The target is a FeoA-like domain-containing protein of the Helicobacter ferrous iron transporter family.

Target sequence: MKLDTCEYNRSYKVTAINLEDIVAKERLASLGIVIGALITSLQTSAKKATISVQVHQTIIALRSEEARQIEVEPM

Starting antibody Fv, with heavy (HC) and light (LC) chains each numbered sequentially: VH: QVQLQESGPGLVKPSETLSLTCTVSGFSDDINFFSWIRQPPGKGLEWIGYIFSTGATNFHSPLKSRVTISVDTSKNQFSLKLSSVTAADTAVYYCAKVTLELSPSGLAILRFAYWGQGTLVTVSS VL: DIQMTQSPSSLSASVGDRVTITCRASENVNNNLAWYQQKQGKAPKLLLYAADKLEDGVPSRFSGSGSGTDYTLTISSLQPEDFATYFCQHLVRTPWTFGQGTKLEIK

Structure prediction before any mutation:
Amino acid sequence: MKLDTCEYNRSYKVTAINLEDIVAKERLASLGIVIGALITSLQTSAKKATISVQVHQTIIALRSEEARQIEVEPM
Amino acid sequence: QVQLQESGPGLVKPSETLSLTCTVSGFSDDINFFSWIRQPPGKGLEWIGYIFSTGATNFHSPLKSRVTISVDTSKNQFSLKLSSVTAADTAVYYCAKVTLELSPSGLAILRFAYWGQGTLVTVSS
Amino acid sequence: DIQMTQSPSSLSASVGDRVTITCRASENVNNNLAWYQQKQGKAPKLLLYAADKLEDGVPSRFSGSGSGTDYTLTISSLQPEDFATYFCQHLVRTPWTFGQGTKLEIK
């Protein structure tokens, strides 16, 4: 399933990161968003343009288009 | 004009549960992200935990086993319960709204922009 | 957990003085740092966020600087209403810990 469709306040494990842009992929990796990482979905903005997630103890804001390129599975 | 007001009993007996409510008015954005903070008399500030209006929470780990934070969006309220209190839990309790902005790196830019007045809760026999 | 250490713990100064308060984090906080002013008996008031961004309504005599682990709050010309306790806070990851505070007193 895709990160932008996750239930809130649940833990998921990243299974694939399908971004073609290598700079964006490296930026996500520097935030801890890599295959095998645990992510919790926190909130989506009212226009659904931005999703807030927790990785470890850090709050990260992603654009929804980036989140659609991240595949996850429930823990 | 976001405004926050704490309410609840000012005196709690040891071993009982401290229960506070924060009433929020004047919402101006679509992100509803809140926190509880406490300050023992004459001492520094201690972050207790946060809650998003979606129900997602996080707590300072020494308190995690005793803390519940909840939200009632229909009443524009969020609450704190702290169980099994001792004299060490005597403090002024504040509620705050957390403001979140995007950053180019993806790290959220956070700040506690709005605070309630605070309410003193004394734990005493 | 990231520890925040403020220096000095207290200082005395006169109206018109330039005042500098420092905050050191035990690890890099990537400029995710806020400064608050607290007057006795009142809630903290946000002054600065993201290390150097001034909150709306805060006088321009307040400024912030720093990076990595070392951050500074500066009051360029102290006013009578600035006598208070000042706190830094990091918000890079939970727990969002505060510094122990710096009490600024009239000389």
């Amino acid at each position: 399933m895709k990160l932008d469709t996750c239930e809130y306040n649940r833990s998921y494990k990243v299974t694939a990161i399908n971004l073609e842009d290598i700079v964006a992929k490296e930026r996500l990796a520097s935030l801890g968003i890599v295959i095998g990482a645990l992510i919790t979905s926190l909130q989506t903005s009212a226009k659904k343009a931005t999703i807030s997630v927790q990785v470890h103890q850090t709050i990260i804001a992603l654009r929804s288009e980036e989140a659609r390129q991240i595949e996850v599975e429930p823990m | 004009q976001v405004q926050l007001q704490e309410s609840g009993p000012g005196l709690v007996k040891p071993s009982e549960t401290l229960s506070l409510t924060c009433t929020v008015s004047g919402f101006s954005d679509d992100i509803n992200f809140f926190s509880w903070i406490r300050q023992p008399p004459g001492k520094g500030l201690e972050w207790i935990g946060y809650i998003f209006s979606t129900g997602a929470t996080n707590f300072h780990s020494p308190l995690k086993s005793r803390v519940t934070i909840s939200v009632d969006t229909s009443k524009n309220q969020f609450s704190l319960k702290l169980s099994s209190v001792t004299a060490a839990d005597t403090a002024v309790y504040y509620c705050a709204k957390v403001t979140l902005e995007l950053s180019p790196s993806g790290l959220a830019i956070l700040r506690f922009a709005y605070w309630g007045q605070g309410t003193l809760v004394t734990v005493s026999s | 957990d990231i520890q925040m250490t403020q220096s000095p713990s207290s200082l005395s100064a006169s109206v018109g003085d330039r005042v500098t308060i420092t905050c050191r984090a035990s690890e890099n906080v990537n400029n995710n740092l806020a400064w608050y002013q607290q007057k006795q008996g009142k809630a903290p008031k946000l002054l600065l966020y993201a290390a150097d961004k001034l909150e709306d309504g805060v006088p321009s005599r307040f400024s912030g600087s720093g990076s990595g682990t070392d951050y500074t709050l500066t009051i360029s010309s102290l006013q009578p209403e600035d006598f208070a306790t000042y706190f830094c806070q990091h918000l890079v990851r939970t727990p969002w810990t505060f510094g122990q505070g710096t009490k600024l007193e009239i000389k």

All structures and binding outcomes here are computed predictions, and none has been tested experimentally.

The HC D30Y mutant's engagement with the target likely remains steady. In CDR-H1, Asp30 lies against target Ser45 and Ala46 and hydrogen-bonds to the Ala46 backbone. Tyrosine keeps the packing but loses the bond, while LC Arg93 gains one to target Gln57. These changes may offset each other, and the starting design remains the running best.

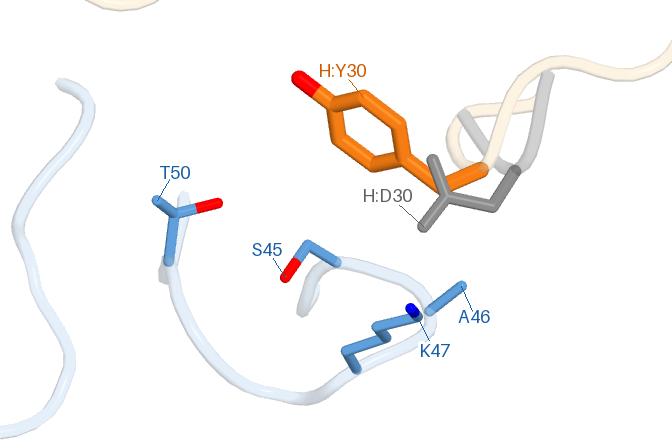
HC D30Y near target Ser45, Ala46, Lys47 and Thr50, with the old side chain gray, the new one orange and target residues blue. These views use one predicted model apiece and draw its polar contacts as dashes; the text follows the consensus of the predictions, so the two can differ.

Once HC L110Y is introduced, the antibody is predicted to become a far weaker binder. Leu110, in CDR-H3, only grazes target Ile59, and with tyrosine the complex can no longer be modelled reliably. The larger, more polar ring may crowd the interface or distort the loop, but there are no dependable contacts to confirm this. Leucine stays.

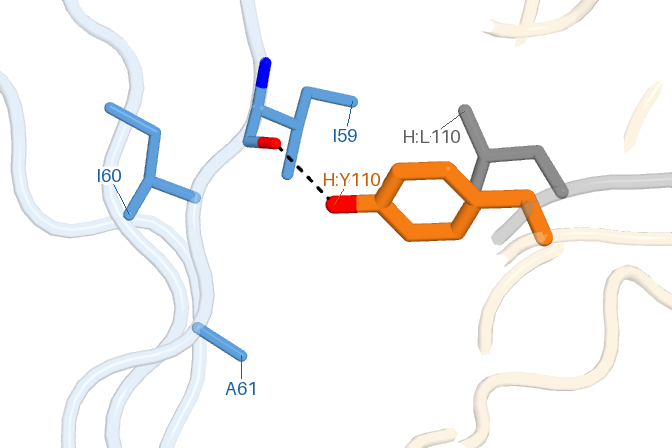
HC L110Y with target Ile59, Ile60 and Ala61.

Next to the running best, the HC A56V mutant is expected to bind worse. Ala56 of CDR-H2 rests against target Asn9 and Leu42, and valine meets the same residues. The contacts do not explain the decline, although a branched side chain may be too bulky for this spot. Alanine is retained.

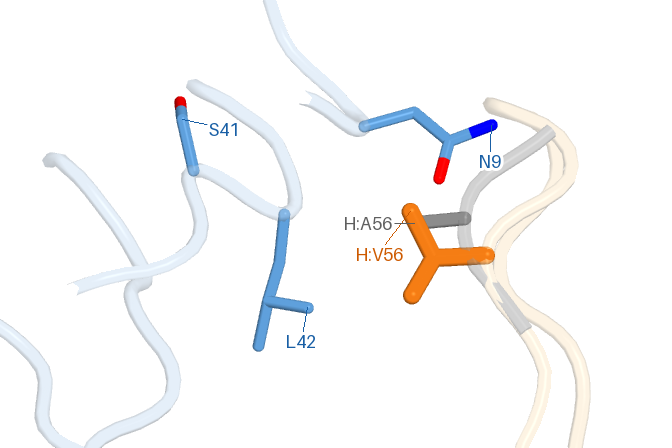
HC A56V with target Asn9, Ser41 and Leu42.

LC P95T is predicted to be unfavorable for binding and is discarded. Neither residue at this CDR-L3 position makes lasting contact with the target, yet the heavy chain's contacts shift. HC Tyr50 loses target Gln54 and Ile59, and HC Ala56 loses Asn9, while HC Ile31, Thr54 and Leu102 gain contacts with target Thr44, Asn9 and Leu62, respectively. Proline's rigid backbone may help hold the neighboring loops in place.

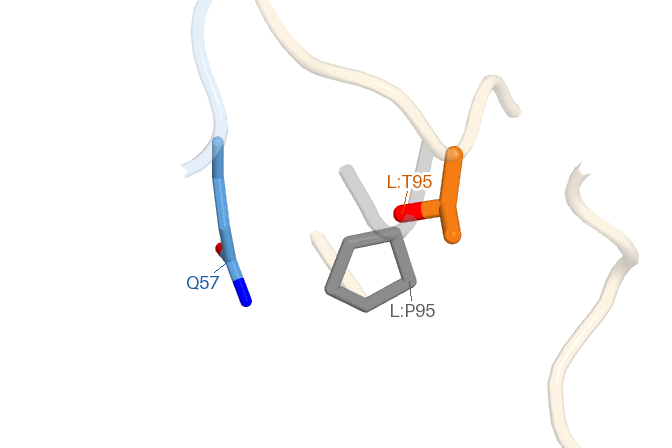
LC P95T with target Gln57.

The modelled outcome of HC T99I is a more stable complex, and this mutant becomes the running best. Position 99, in CDR-H3, has no persistent target contact as either threonine or isoleucine, but a hydrogen bond appears between HC Asn58 and target Gln54. The benefit is presumably indirect, perhaps because the more hydrophobic side chain supports the loop better.

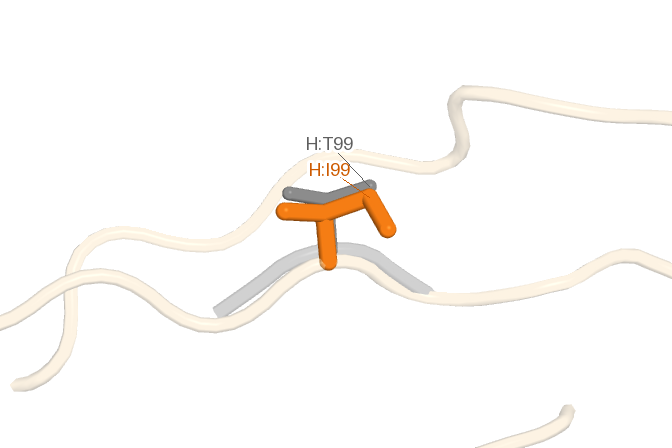
HC T99I, with no target residue close enough to be drawn.

The HC N58D mutant is a keeper, predicted to bind better and carried forward with T99I. Aspartate preserves the hydrogen bond from this CDR-H2 position to target Gln54, and LC Arg93 now also rests against target Thr58. A charged carboxylate may accept the bond from glutamine's amide more strongly than neutral asparagine does.

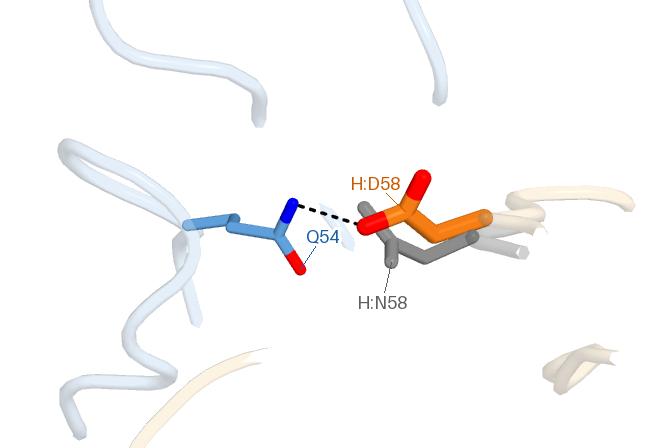
HC N58D with target Gln54.

The LC T94R mutant's engagement with the target likely fades, so threonine stays. Thr94 of CDR-L3 pairs backbone to backbone with target Gln57, and its backbone also hydrogen-bonds to the Gln57 side chain. Arginine keeps the backbone pairing but replaces the side-chain bond with simple packing. The long, flexible residue may disturb a polar fit that the compact one allows.

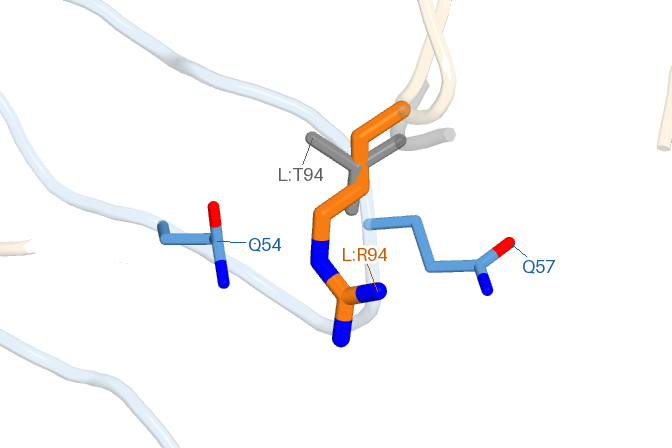
LC T94R with target Gln54 and Gln57.

With HC Y50T in place, the antibody is expected to become a weaker binder. Tyr50 of CDR-H2 hydrogen-bonds to target Gln54 and lies against Ile59, a combination well suited to an aromatic ring tipped with a hydroxyl. Threonine also has a hydroxyl but holds neither contact, apparently because it is too short. Tyrosine is retained.

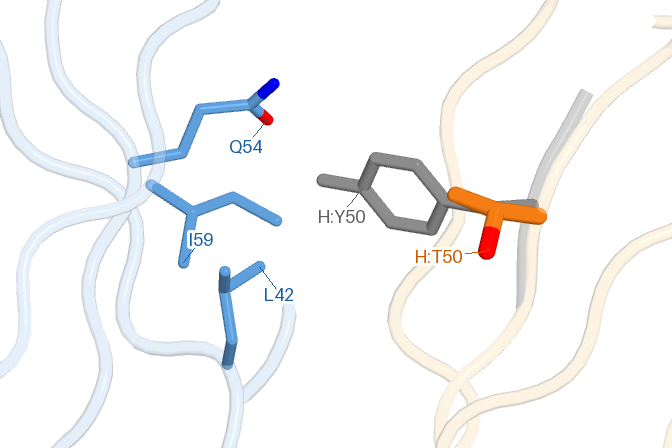
HC Y50T with target Leu42, Gln54 and Ile59.

Compared with the running best, the HC I31T mutant is predicted to bind about equally well. Ile31 of CDR-H1 only brushes target Gln43 at this stage, and threonine settles against it more fully. The closer contact brings no clear benefit, suggesting a peripheral position that accepts either side chain. The mutation is not carried forward.

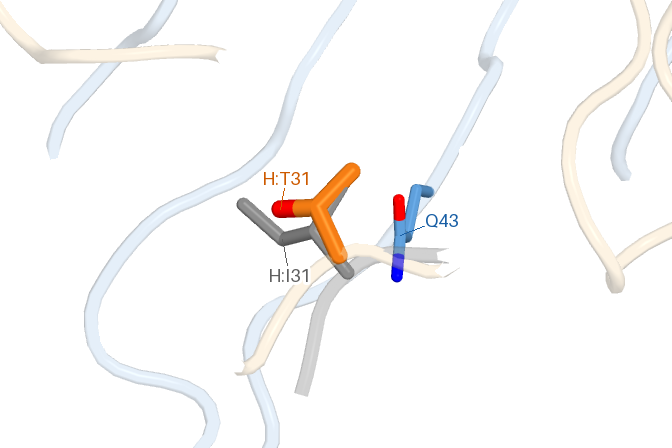
HC I31T with target Gln43.

HC T54N is modelled as strongly unfavorable for binding and is rejected. Thr54 of CDR-H2 nestles against target Tyr8 and Gln43 and hydrogen-bonds to the Leu42 backbone. Asparagine keeps that bond and the Tyr8 contact but gives up Gln43, and nearby HC Phe52 loses target Ile59. Hydrogen bonding alone seems insufficient here, and threonine's branched shape may seat the loop against the target strand.

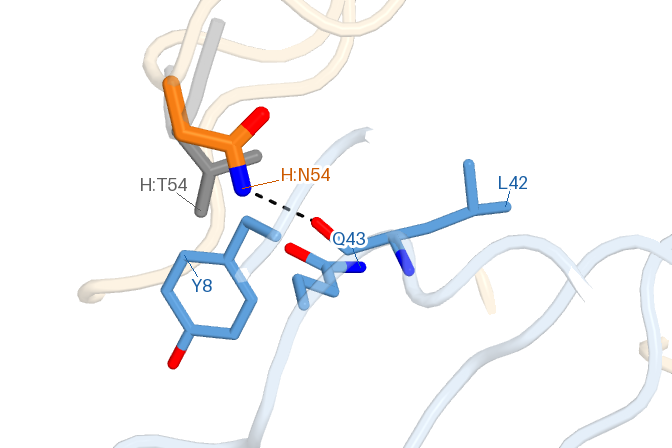
HC T54N with target Tyr8, Leu42 and Gln43.

The computed outcome of HC L102R is a stabilized complex, and the mutation joins T99I and N58D in the running best. Leu102 of CDR-H3 makes only glancing contact with target Thr50 and Ala61. Arginine forms a salt bridge with Glu66, hydrogen-bonds to the Ala61 backbone and lies along Ala61 and Arg63. It also comes close to the positive charges of target Arg27 and Arg63, but the new interactions appear to outweigh any repulsion.

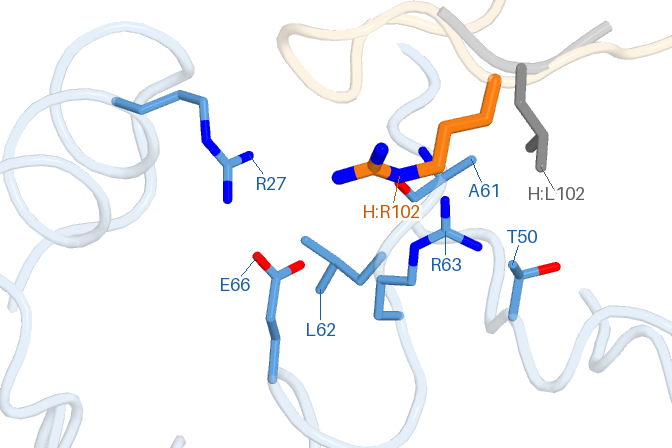
HC L102R with target Arg27, Thr50, Ala61, Leu62, Arg63 and Glu66.

The HC F52G mutant is dropped, as it is predicted to bind worse. The Phe52 ring in CDR-H2 covers target Leu42, Gln43 and Ile59, and glycine loses all of these contacts. HC Phe33 now reaches target Leu42 and HC Asp29 meets Ala46, but they apparently cannot replace an aromatic side chain over this largely hydrophobic patch.

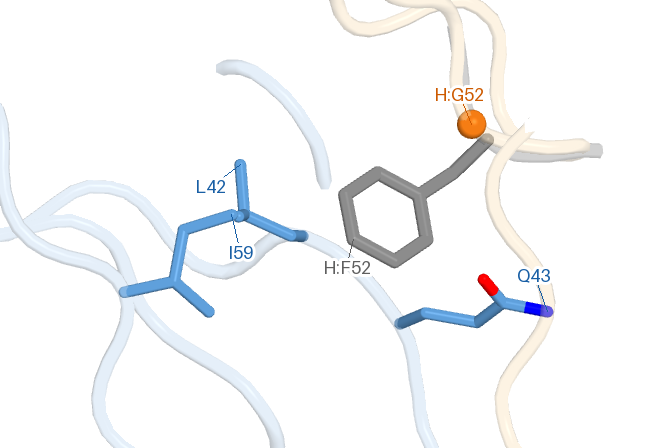
HC F52G with target Leu42, Gln43 and Ile59.

When HC A56V is made in the current running best, engagement with the target likely weakens. Valine keeps alanine's contacts with target Asn9 and Leu42 and this time also reaches Tyr8. A decline in both backgrounds, even with added contact, supports the inference that this position prefers a small side chain. Alanine stays.

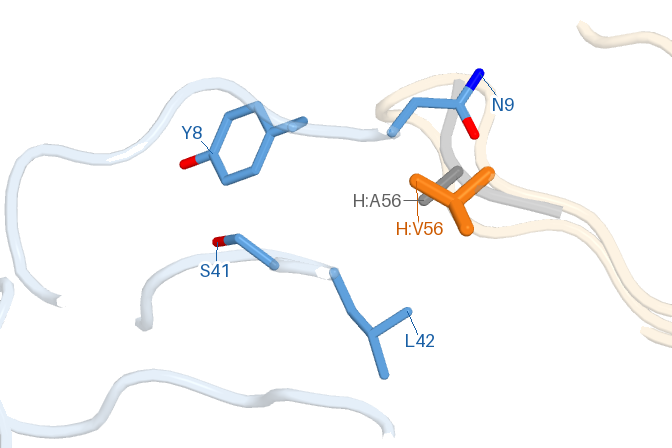
HC A56V with target Tyr8, Asn9, Ser41 and Leu42.

Once HC G106I is introduced, the antibody is predicted to become a weaker binder. Gly106 of CDR-H3 pairs its backbone with that of target Ala61. Isoleucine preserves the pairing and adds hydrophobic contacts with Leu28, Leu31 and Ile60, but the backbone of adjacent HC Ser105 loses its hydrogen bond to target Arg27. The side chain may force the loop out of its preferred shape, and glycine is kept.

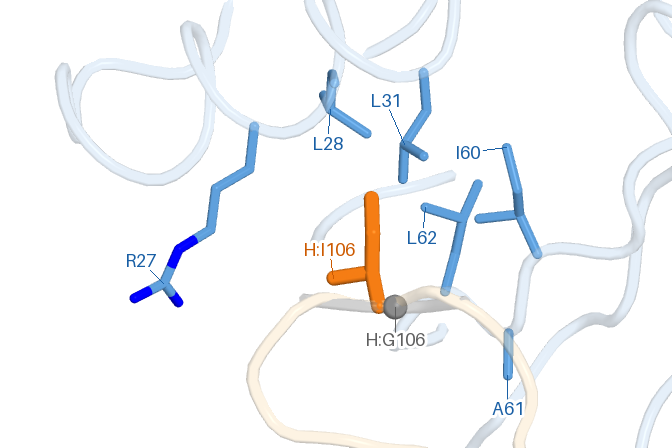
HC G106I with target Arg27, Leu28, Leu31, Ile60, Ala61 and Leu62.

Next to the running best, the HC G106V mutant is expected to bind worse and is not adopted. Valine maintains the backbone pairing with target Ala61 and touches Ile60 and Leu62, yet the bond from HC Ser105 to target Arg27 again disappears. The shared loss suggests that glycine permits a loop geometry that these beta-branched residues cannot match.

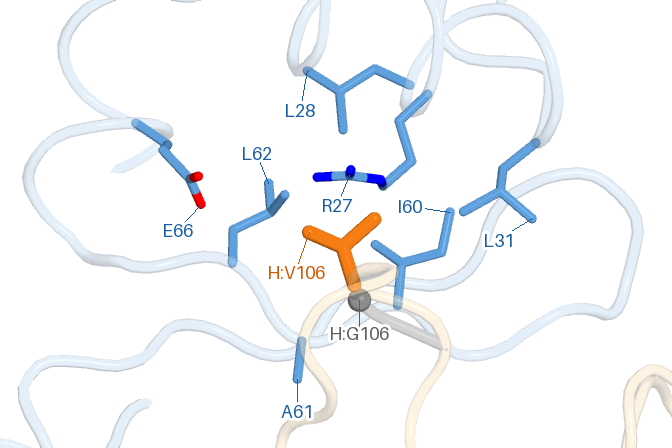
HC G106V with target Arg27, Leu28, Leu31, Ile60, Ala61, Leu62 and Glu66.

The best design overall carries HC T99I, N58D and L102R. It has a confidently modelled interface and is predicted to bind far better than the starting antibody.

Final sequence: VH: QVQLQESGPGLVKPSETLSLTCTVSGFSDDINFFSWIRQPPGKGLEWIGYIFSTGATDFHSPLKSRVTISVDTSKNQFSLKLSSVTAADTAVYYCAKVILERSPSGLAILRFAYWGQGTLVTVSS VL: DIQMTQSPSSLSASVGDRVTITCRASENVNNNLAWYQQKQGKAPKLLLYAADKLEDGVPSRFSGSGSGTDYTLTISSLQPEDFATYFCQHLVRTPWTFGQGTKLEIK

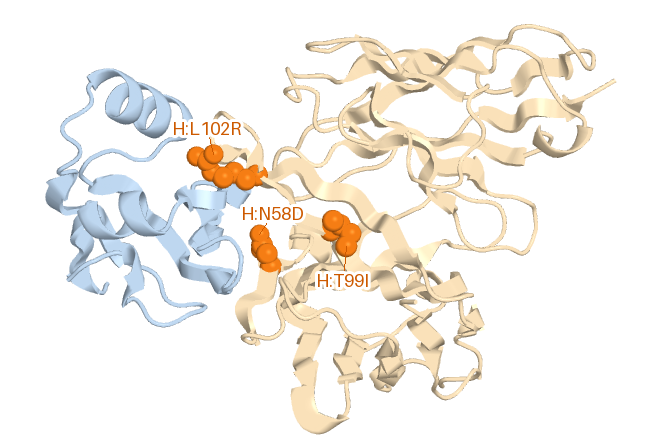
The whole final complex, with the target pale blue, the antibody pale orange and side chains that differ from the start shown as orange spheres.

The predictions favor a binder that follows the target backbone from Gln57 to Ala61, pairing with it through LC Thr94, HC Ala108 and HC Gly106, while covering Leu42 and Ile59 with aromatic side chains. HC Phe33, Tyr50 and Phe52 and LC Trp96 surround target Ile59, and shortening Tyr50 or Phe52 is disfavored. Around this core, the models favor tyrosine at HC 50 and aspartate at HC 58 to hydrogen-bond with target Gln54, threonine at HC 54 to fit against Tyr8, Leu42 and Gln43, and arginine at HC 102 to reach Glu66. Isoleucine at HC 99 and proline at LC 95 appear to help indirectly, while HC 30 and 31 tolerate the substitutions tried.

The predictions argue most strongly against tyrosine at HC 110 and asparagine at HC 54, and also against valine at HC 56, beta-branched residues at HC 106 and arginine at LC 94. At these last positions, the compact original residues are favored even where a larger side chain makes additional packing contacts.